Shaping a minibinder against ADP-ribosyl-(dinitrogen reductase) hydrolase

An aspartate sits in a loop of the target, a betaproteobacterial ADP-ribosyl-(dinitrogen reductase) hydrolase, where it meets a tyrosine and a lysine of the starting minibinder. Nearby lie a partly hydrophobic helix, charged loops and several strands. All structures here are computed, and the effects on binding are estimates that no experiment has checked.

Target sequence: MAGKTPPVTESEIVQYFANRTGKDLIDTRAQHLTNPLTRWFIAETDFGRNLKVAYMPTNSGIVIKSAYDPNATELRIYKKVGLP

Starting binder: NNFYDINEIISFIQRLYRYLKRIIRRLASSGGGGASSRLLEYLRNLLIFIARLLIQLMAQQPPEEVVDELDDDPPPDPDFPVVFRLFLNFVLQ

The two are predicted to dock like this:
Amino acid sequence: MAGKTPPVTESEIVQYFANRTGKDLIDTRAQHLTNPLTRWFIAETDFGRNLKVAYMPTNSGIVIKSAYDPNATELRIYKKVGLP
Amino acid sequence: NNFYDINEIISFIQRLYRYLKRIIRRLASSGGGGASSRLLEYLRNLLIFIARLLIQLMAQQPPEEVVDELDDDPPPDPDFPVVFRLFLNFVLQ
């Protein structure tokens, strides 16, 4: 079983935002500081794939920095601080 | 007059998104003629529009919680191409 995951598609990112159920968290690490600050959350696509997307909001939309399947550590962090 | 906050608007639109997905799945599984196909195409386009509206509304929300990065939080994967960023902005305009 390879550690490779399928590339994330634009449709999956759109679904990820539409399916958000948790909090929108801010990345405040000094090496990753952006203006506006980078946000992230974990949510599923319409077909159950968990994604983490790092993005920056803009005046008219968003800028996607990265999108990938979260690892177990990221899932545990989000369950601890990101879910209501 | 009631003012709806942006969180309530987003929640309502998310419920519409889920409901529309169910309708589309039911229509797609029923098999059919031309009238069903045209309606299905319209509903799929509406689903995409609703999802993009949600992206715009969520971008206007303040974040719900500021969280310092934990020591064992892995770094994100490499950046997406600039083209993908511009595509989302282009479509929303």

Two binder helices lie against the target region around A18, and a long binder loop continues across the surface. Each mutant is compared with the parent, the best design so far. Substitutions always belong to the binder.

The first mutant is Y17→R/Q93→S. In helix 1, Y17 packs against target A18 and D46 and hydrogen bonds to that aspartate, while terminal Q93 bonds to target S60. The predicted loss is large. No reliable pose emerges, so neither substitution can be singled out, but offering D46 a positive charge evidently does not rescue this pair.

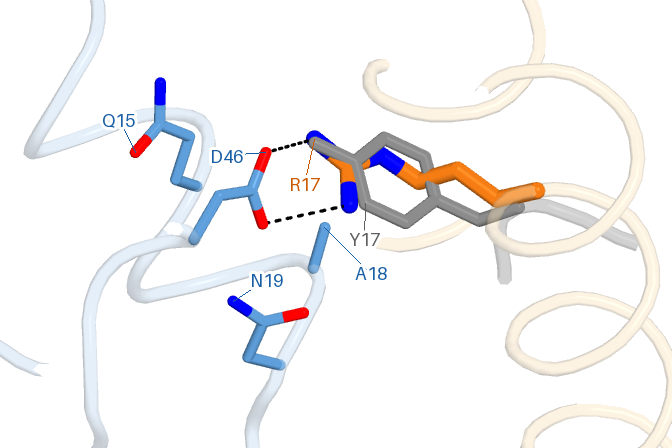
Y17→R near target A18, N19 and D46, with the old side chain gray, the new one orange and target residues blue. Each close-up shows one of several predicted models, with close polar atoms joined by dashes; some don't hold up in repeat predictions, and the text doesn't count them.

I48→E alters a helix 2 residue with no lasting target contact. It is predicted to be helpful and is carried forward. The glutamate makes no steady contact either, although binder F84 gains packing against target I62. Any benefit is probably indirect, perhaps because charge suits this position better than a hydrophobic group.

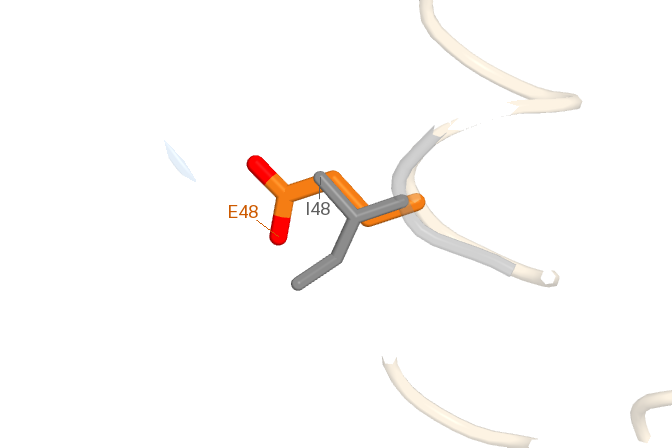
I48→E, with no target residue close enough to draw.

K21→R/L47→W changes both helices. K21 forms a salt bridge with target D46 and a hydrogen bond with target N19, whereas L47 only grazes D46. The mutant is predicted to bind much more weakly. Arginine keeps the bridge but loses the N19 bond, and tryptophan adds no real packing. Both are bulkier and may fit poorly around the aspartate.

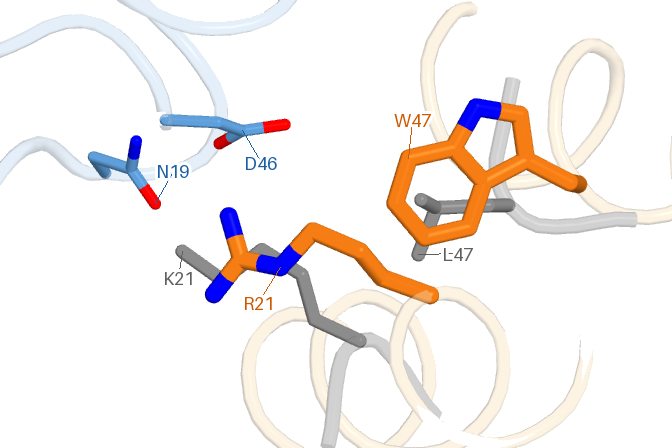
K21→R and L47→W beside target N19 and D46.

E65→Q/D71→L removes two acids from the loop. E65 pairs with target K23, packs on target L25 and bonds backbone to backbone with target I26; the D71 backbone bonds to target R29. The predicted effect is strongly negative. The complex has no dependable pose, and losing negative charge beside these basic residues is one possible cause.

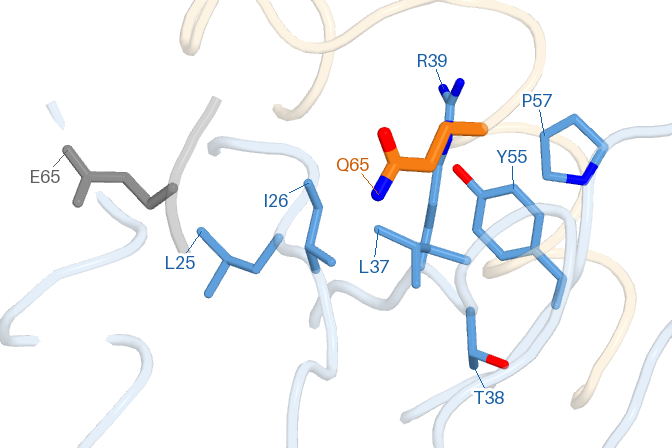
E65→Q laid onto the parent's pose, near target L25, I26 and R39.

D72→Q replaces a loop aspartate that hydrogen bonds to target Q31. It is predicted to be harmless, with no advantage, so the parent stays. Glutamine rests against target R29 instead, suggesting that neither the charge nor the Q31 bond is essential.

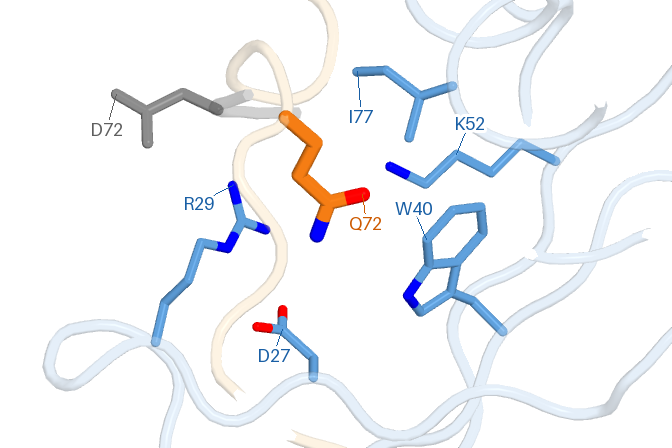
D72→Q near target D27, R29 and W40, with the parent laid onto the new pose.

Loop residue V66 packs against target T28. With V66→K, predicted binding is essentially unchanged. Lysine touches both target I26 and T28, and binder V67 gains a backbone bond to T28. Its hydrocarbon stem can probably stand in for valine, but the extra contacts bring no clear benefit.

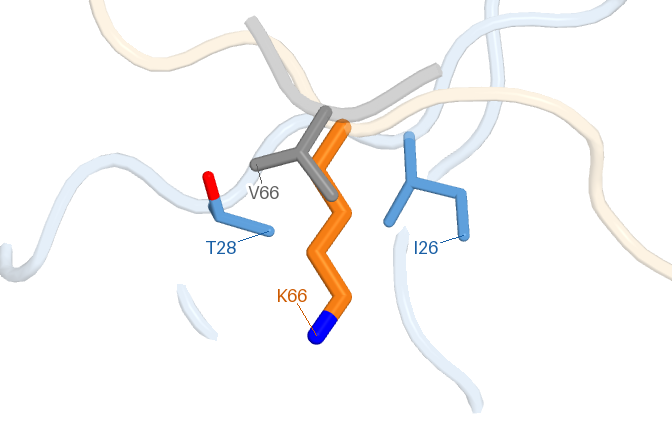
V66→K beside target I26 and T28.

V66→L/E69→P varies the same valine along with a loop glutamate that brushes target I77. The pair is predicted to be tolerated, without improving on the parent. Leucine packs on target I26 and proline on target R29, while binder E65 loses its backbone bond to I26. This stretch seems able to trade one contact for another.

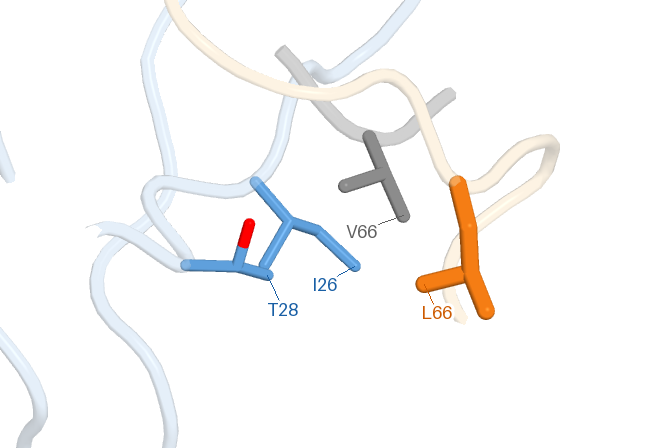
V66→L beside target I26 and T28.

In A51→L/Q61→A, the helix 2 alanine lightly touches target V14 and A18, and the loop glutamine hydrogen bonds to target R20 and, through its backbone, to target R39. The mutant is predicted to be very damaging. Leucine packs on V14, alanine keeps only the R39 bond, and the pose shifts, separating binder Y17 from target D46. The larger residue at 51 may wedge the helices away, though its effect is not isolated.

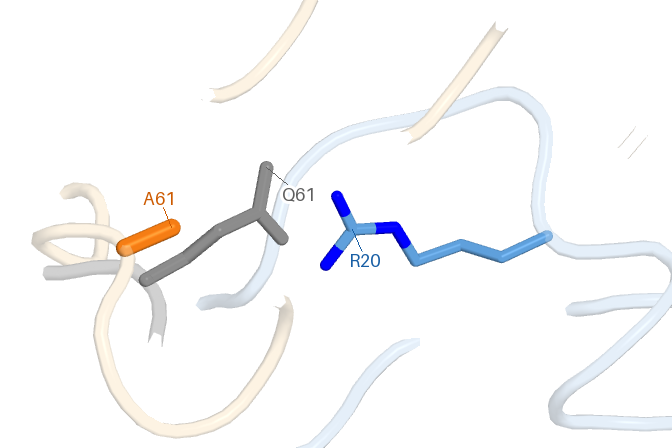
Q61→A beside target R20.

E64→D/P76→Q alters two loop residues. E64 packs on target K23 and shares a backbone bond with target D24; P76 just reaches target K65. The predicted effect is neutral. Aspartate keeps those contacts and adds a salt bridge to target R20, while glutamine makes none. As the pose shifts, binder M58 and Q61 lose R20, so gains and losses may cancel.

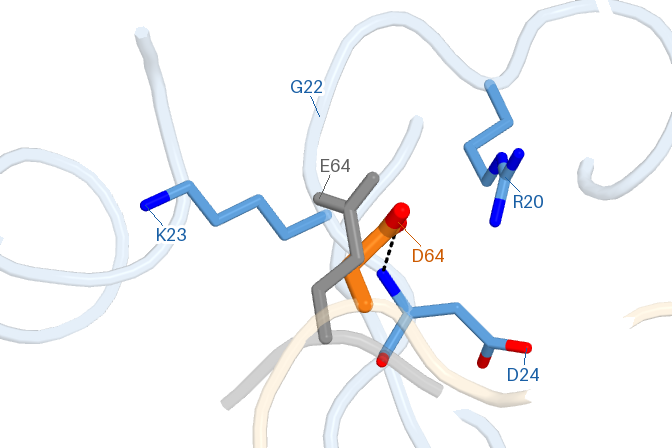
E64→D among target R20, K23 and D24.

K21→A/F84→D changes the lysine that pairs with target D46 and a loop phenylalanine lying on target E10, V14 and I62. A large predicted loss follows. Neither replacement holds a contact, and the pose moves. Alanine cannot form the salt bridge, and aspartate is a poor match for a hydrophobic patch bordered by a glutamate, so both may contribute.

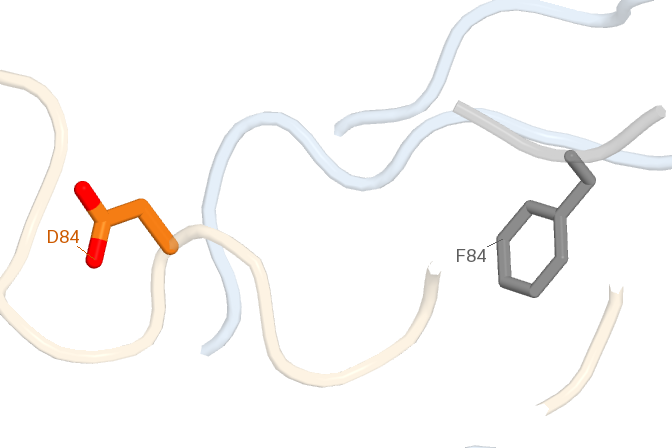
F84→D with the parent laid onto the new pose and no target residue close enough to draw.

Q61→D/P63→Q replaces the glutamine bonded to target R20 and R39 and a loop proline packed against target I26 and R39. The mutant is predicted to be harmful. Aspartate engages neither arginine despite its opposite charge, and the new glutamine scarcely reaches R39. Neighboring binder E64 also loses its contacts, suggesting that local loop shape matters.

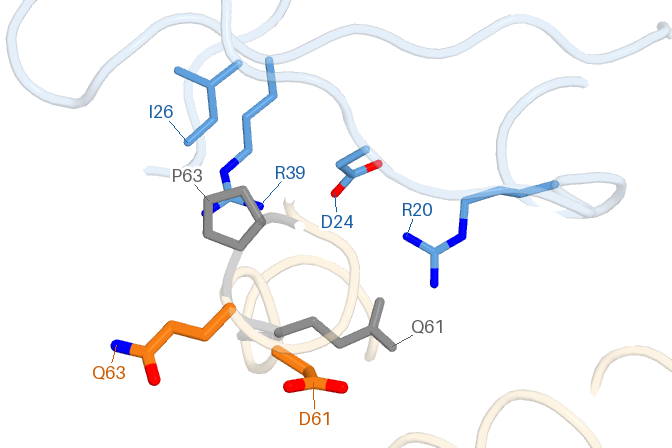
Q61→D and P63→Q near target R20, D24, I26 and R39.

On helix 2, R52 forms a salt bridge with target E10 and packs against target V14. R52→W is predicted to bind more weakly. Tryptophan retains the packing but cannot pair with the glutamate, and binder F84 loses E10 too. This single substitution suggests that the position needs charge as well as bulk.

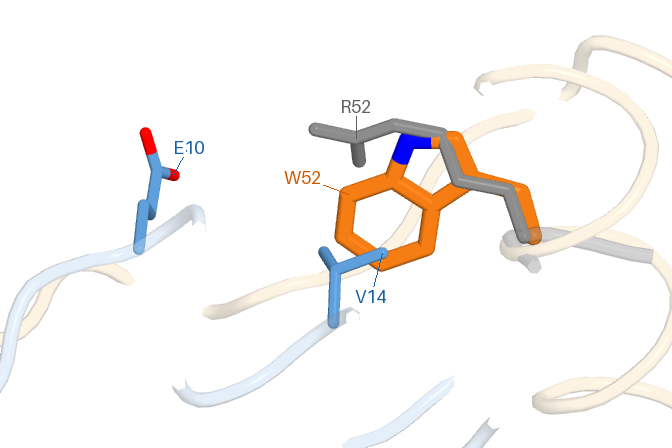
R52→W beside target E10 and V14.

P63→R/V82→A exchanges the proline on target I26 and R39 and shortens a loop valine that touches target I64. The predicted effect is negative. Arginine keeps only I26, alanine loses its contact, and binder E64 and E65 lose their backbone bonds. Proline's rigidity may help align those neighbors, although the lost valine packing could also matter.

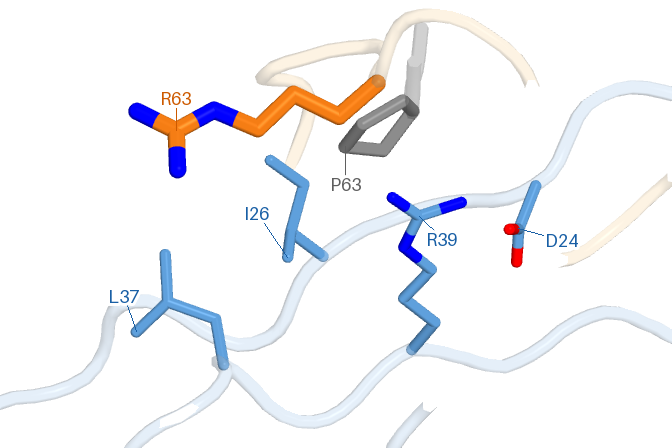
P63→R near target D24, I26 and R39.

R25→Q/L47→A concerns two helical residues near target D46: R25 bonds to its backbone and L47 skims it. The pair is predicted to be harmless but no better. Neither new residue makes a steady contact, the pose shifts, and binder K21 loses its bond to target N19. That bond therefore seems dispensable, and its loss alone is unlikely to explain the K21→R/L47→W result.

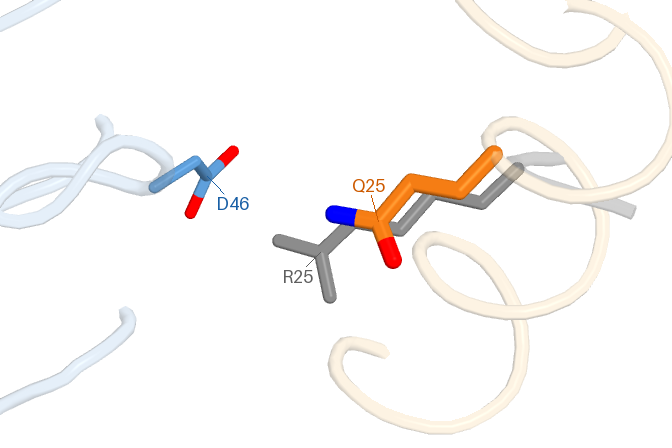
R25→Q beside target D46.

Y17→F/D72→E removes the hydroxyl from the tyrosine bonded to target D46 and lengthens the aspartate bonded to target Q31. The predicted loss is severe. Phenylalanine retains target A18 but leaves D46, and glutamate only brushes target R29. Since position 72 accepted glutamine, the missing hydroxyl is the likelier cause, though it is not tested alone.

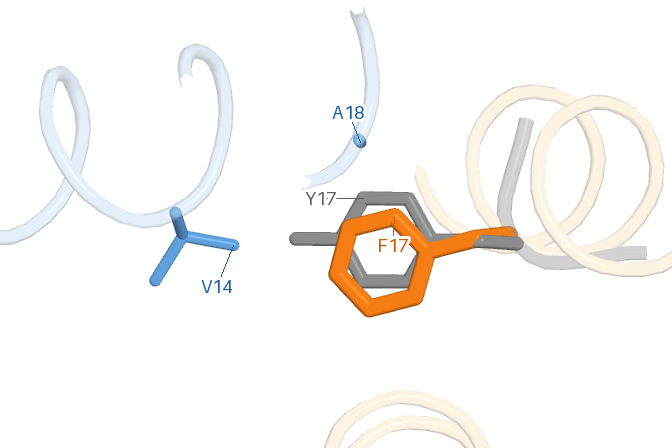
Y17→F near target V14 and A18, with the parent laid onto the new pose.

K21→A/P63→M again replaces the lysine paired with target D46 and the proline on target I26 and R39. It is predicted to be highly damaging. Methionine preserves both packing contacts, but alanine makes none, and binder E65 loses its salt bridge and backbone bond. Every mutant altering K21 fares badly, which implicates the lysine, although each carries a second substitution.

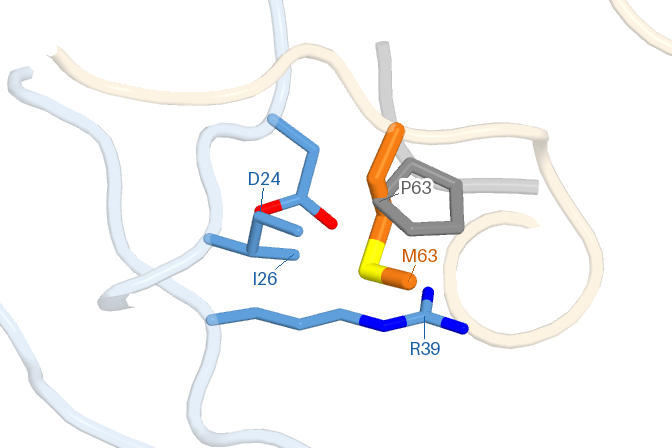
P63→M near target D24, I26 and R39.

E64→G/F84→M changes the glutamate touching target K23 and D24 and the phenylalanine on target E10, V14 and I62. The result is a predicted gain, and this mutant becomes the parent. Glycine adds a second backbone-mediated bond to D24, while methionine contacts target E10, I13, I62 and I64. Glycine may ease the turn and flexible methionine may fit the hydrophobic patch better; their shares cannot be separated.

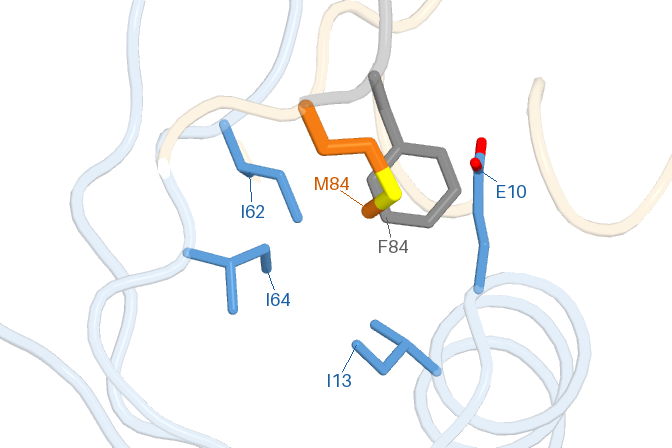
F84→M among target E10, I13, I62 and I64, with the previous parent laid onto the new pose.

In the loop substitutions D77→E/F80→V, the aspartate has no stable partner and the phenylalanine rests on target S66 and A67. Predicted binding stays about the same, and the parent is retained. Glutamate grazes target S66 and Y68, while valine loses the packing, so the aromatic contact appears to contribute little.

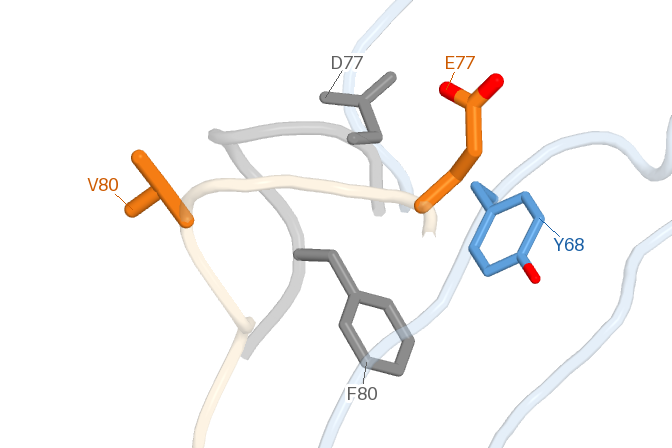
D77→E and F80→V near target Y68, with the parent laid onto the new pose.

L47→K/D73→P replaces the helix 2 leucine at the edge of target D46 and a loop aspartate that pairs with target R29 and K52 but also lies near acidic target D27 and E74. The mutant is predicted to be advantageous and is kept. Lysine forms another salt bridge with D46, and proline packs against target Y68. The added charge pair, relief of repulsion and a stiffer loop could each help.

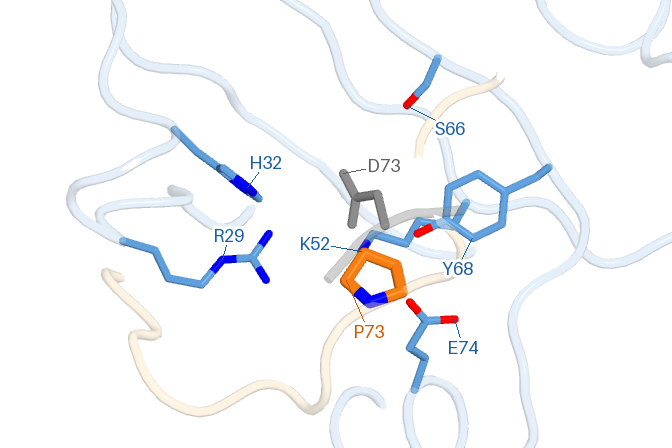
D73→P near target R29, K52, Y68 and E74.

This mutant, carrying L47→K/I48→E/E64→G/D73→P/F84→M, is the best design overall. Its modeled interface is confident, and it is predicted to bind much more tightly than the starting design.

Final binder: NNFYDINEIISFIQRLYRYLKRIIRRLASSGGGGASSRLLEYLRNLKEFIARLLIQLMAQQPPGEVVDELDDPPPPDPDFPVVMRLFLNFVLQ

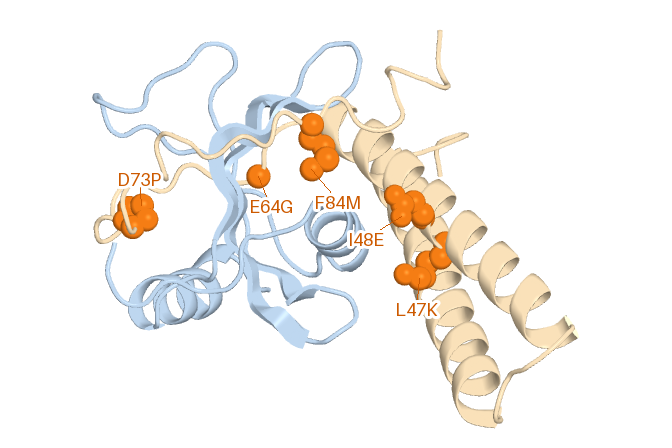
The final complex, with the target pale blue, the binder pale orange and side chains that differ from the start as orange spheres.

The predictions favor surrounding target D46 with a tyrosine hydroxyl at binder position 17 and lysines at 21 and 47, and meeting target E10 with arginine at 52. The target's hydrophobic surface is covered by binder L54, I55 and M58, which are never varied, with a small alanine at 51 and methionine at 84. In the binder loop, the favored pattern is Q61, P63, G64 and an acidic E65 facing target K23, with backbone bonds to target D24 and I26 and a proline at 73 against target Y68. Glutamate is preferred to isoleucine at 48, while 25, 66, 72 and 80 allow some variation.

The same predictions argue against removing the charge at binder position 52 and, less certainly because the substitutions come in pairs, against replacing Y17, K21 or P63, enlarging A51, neutralizing the loop acids at 65 and 71, or placing an acid at 84.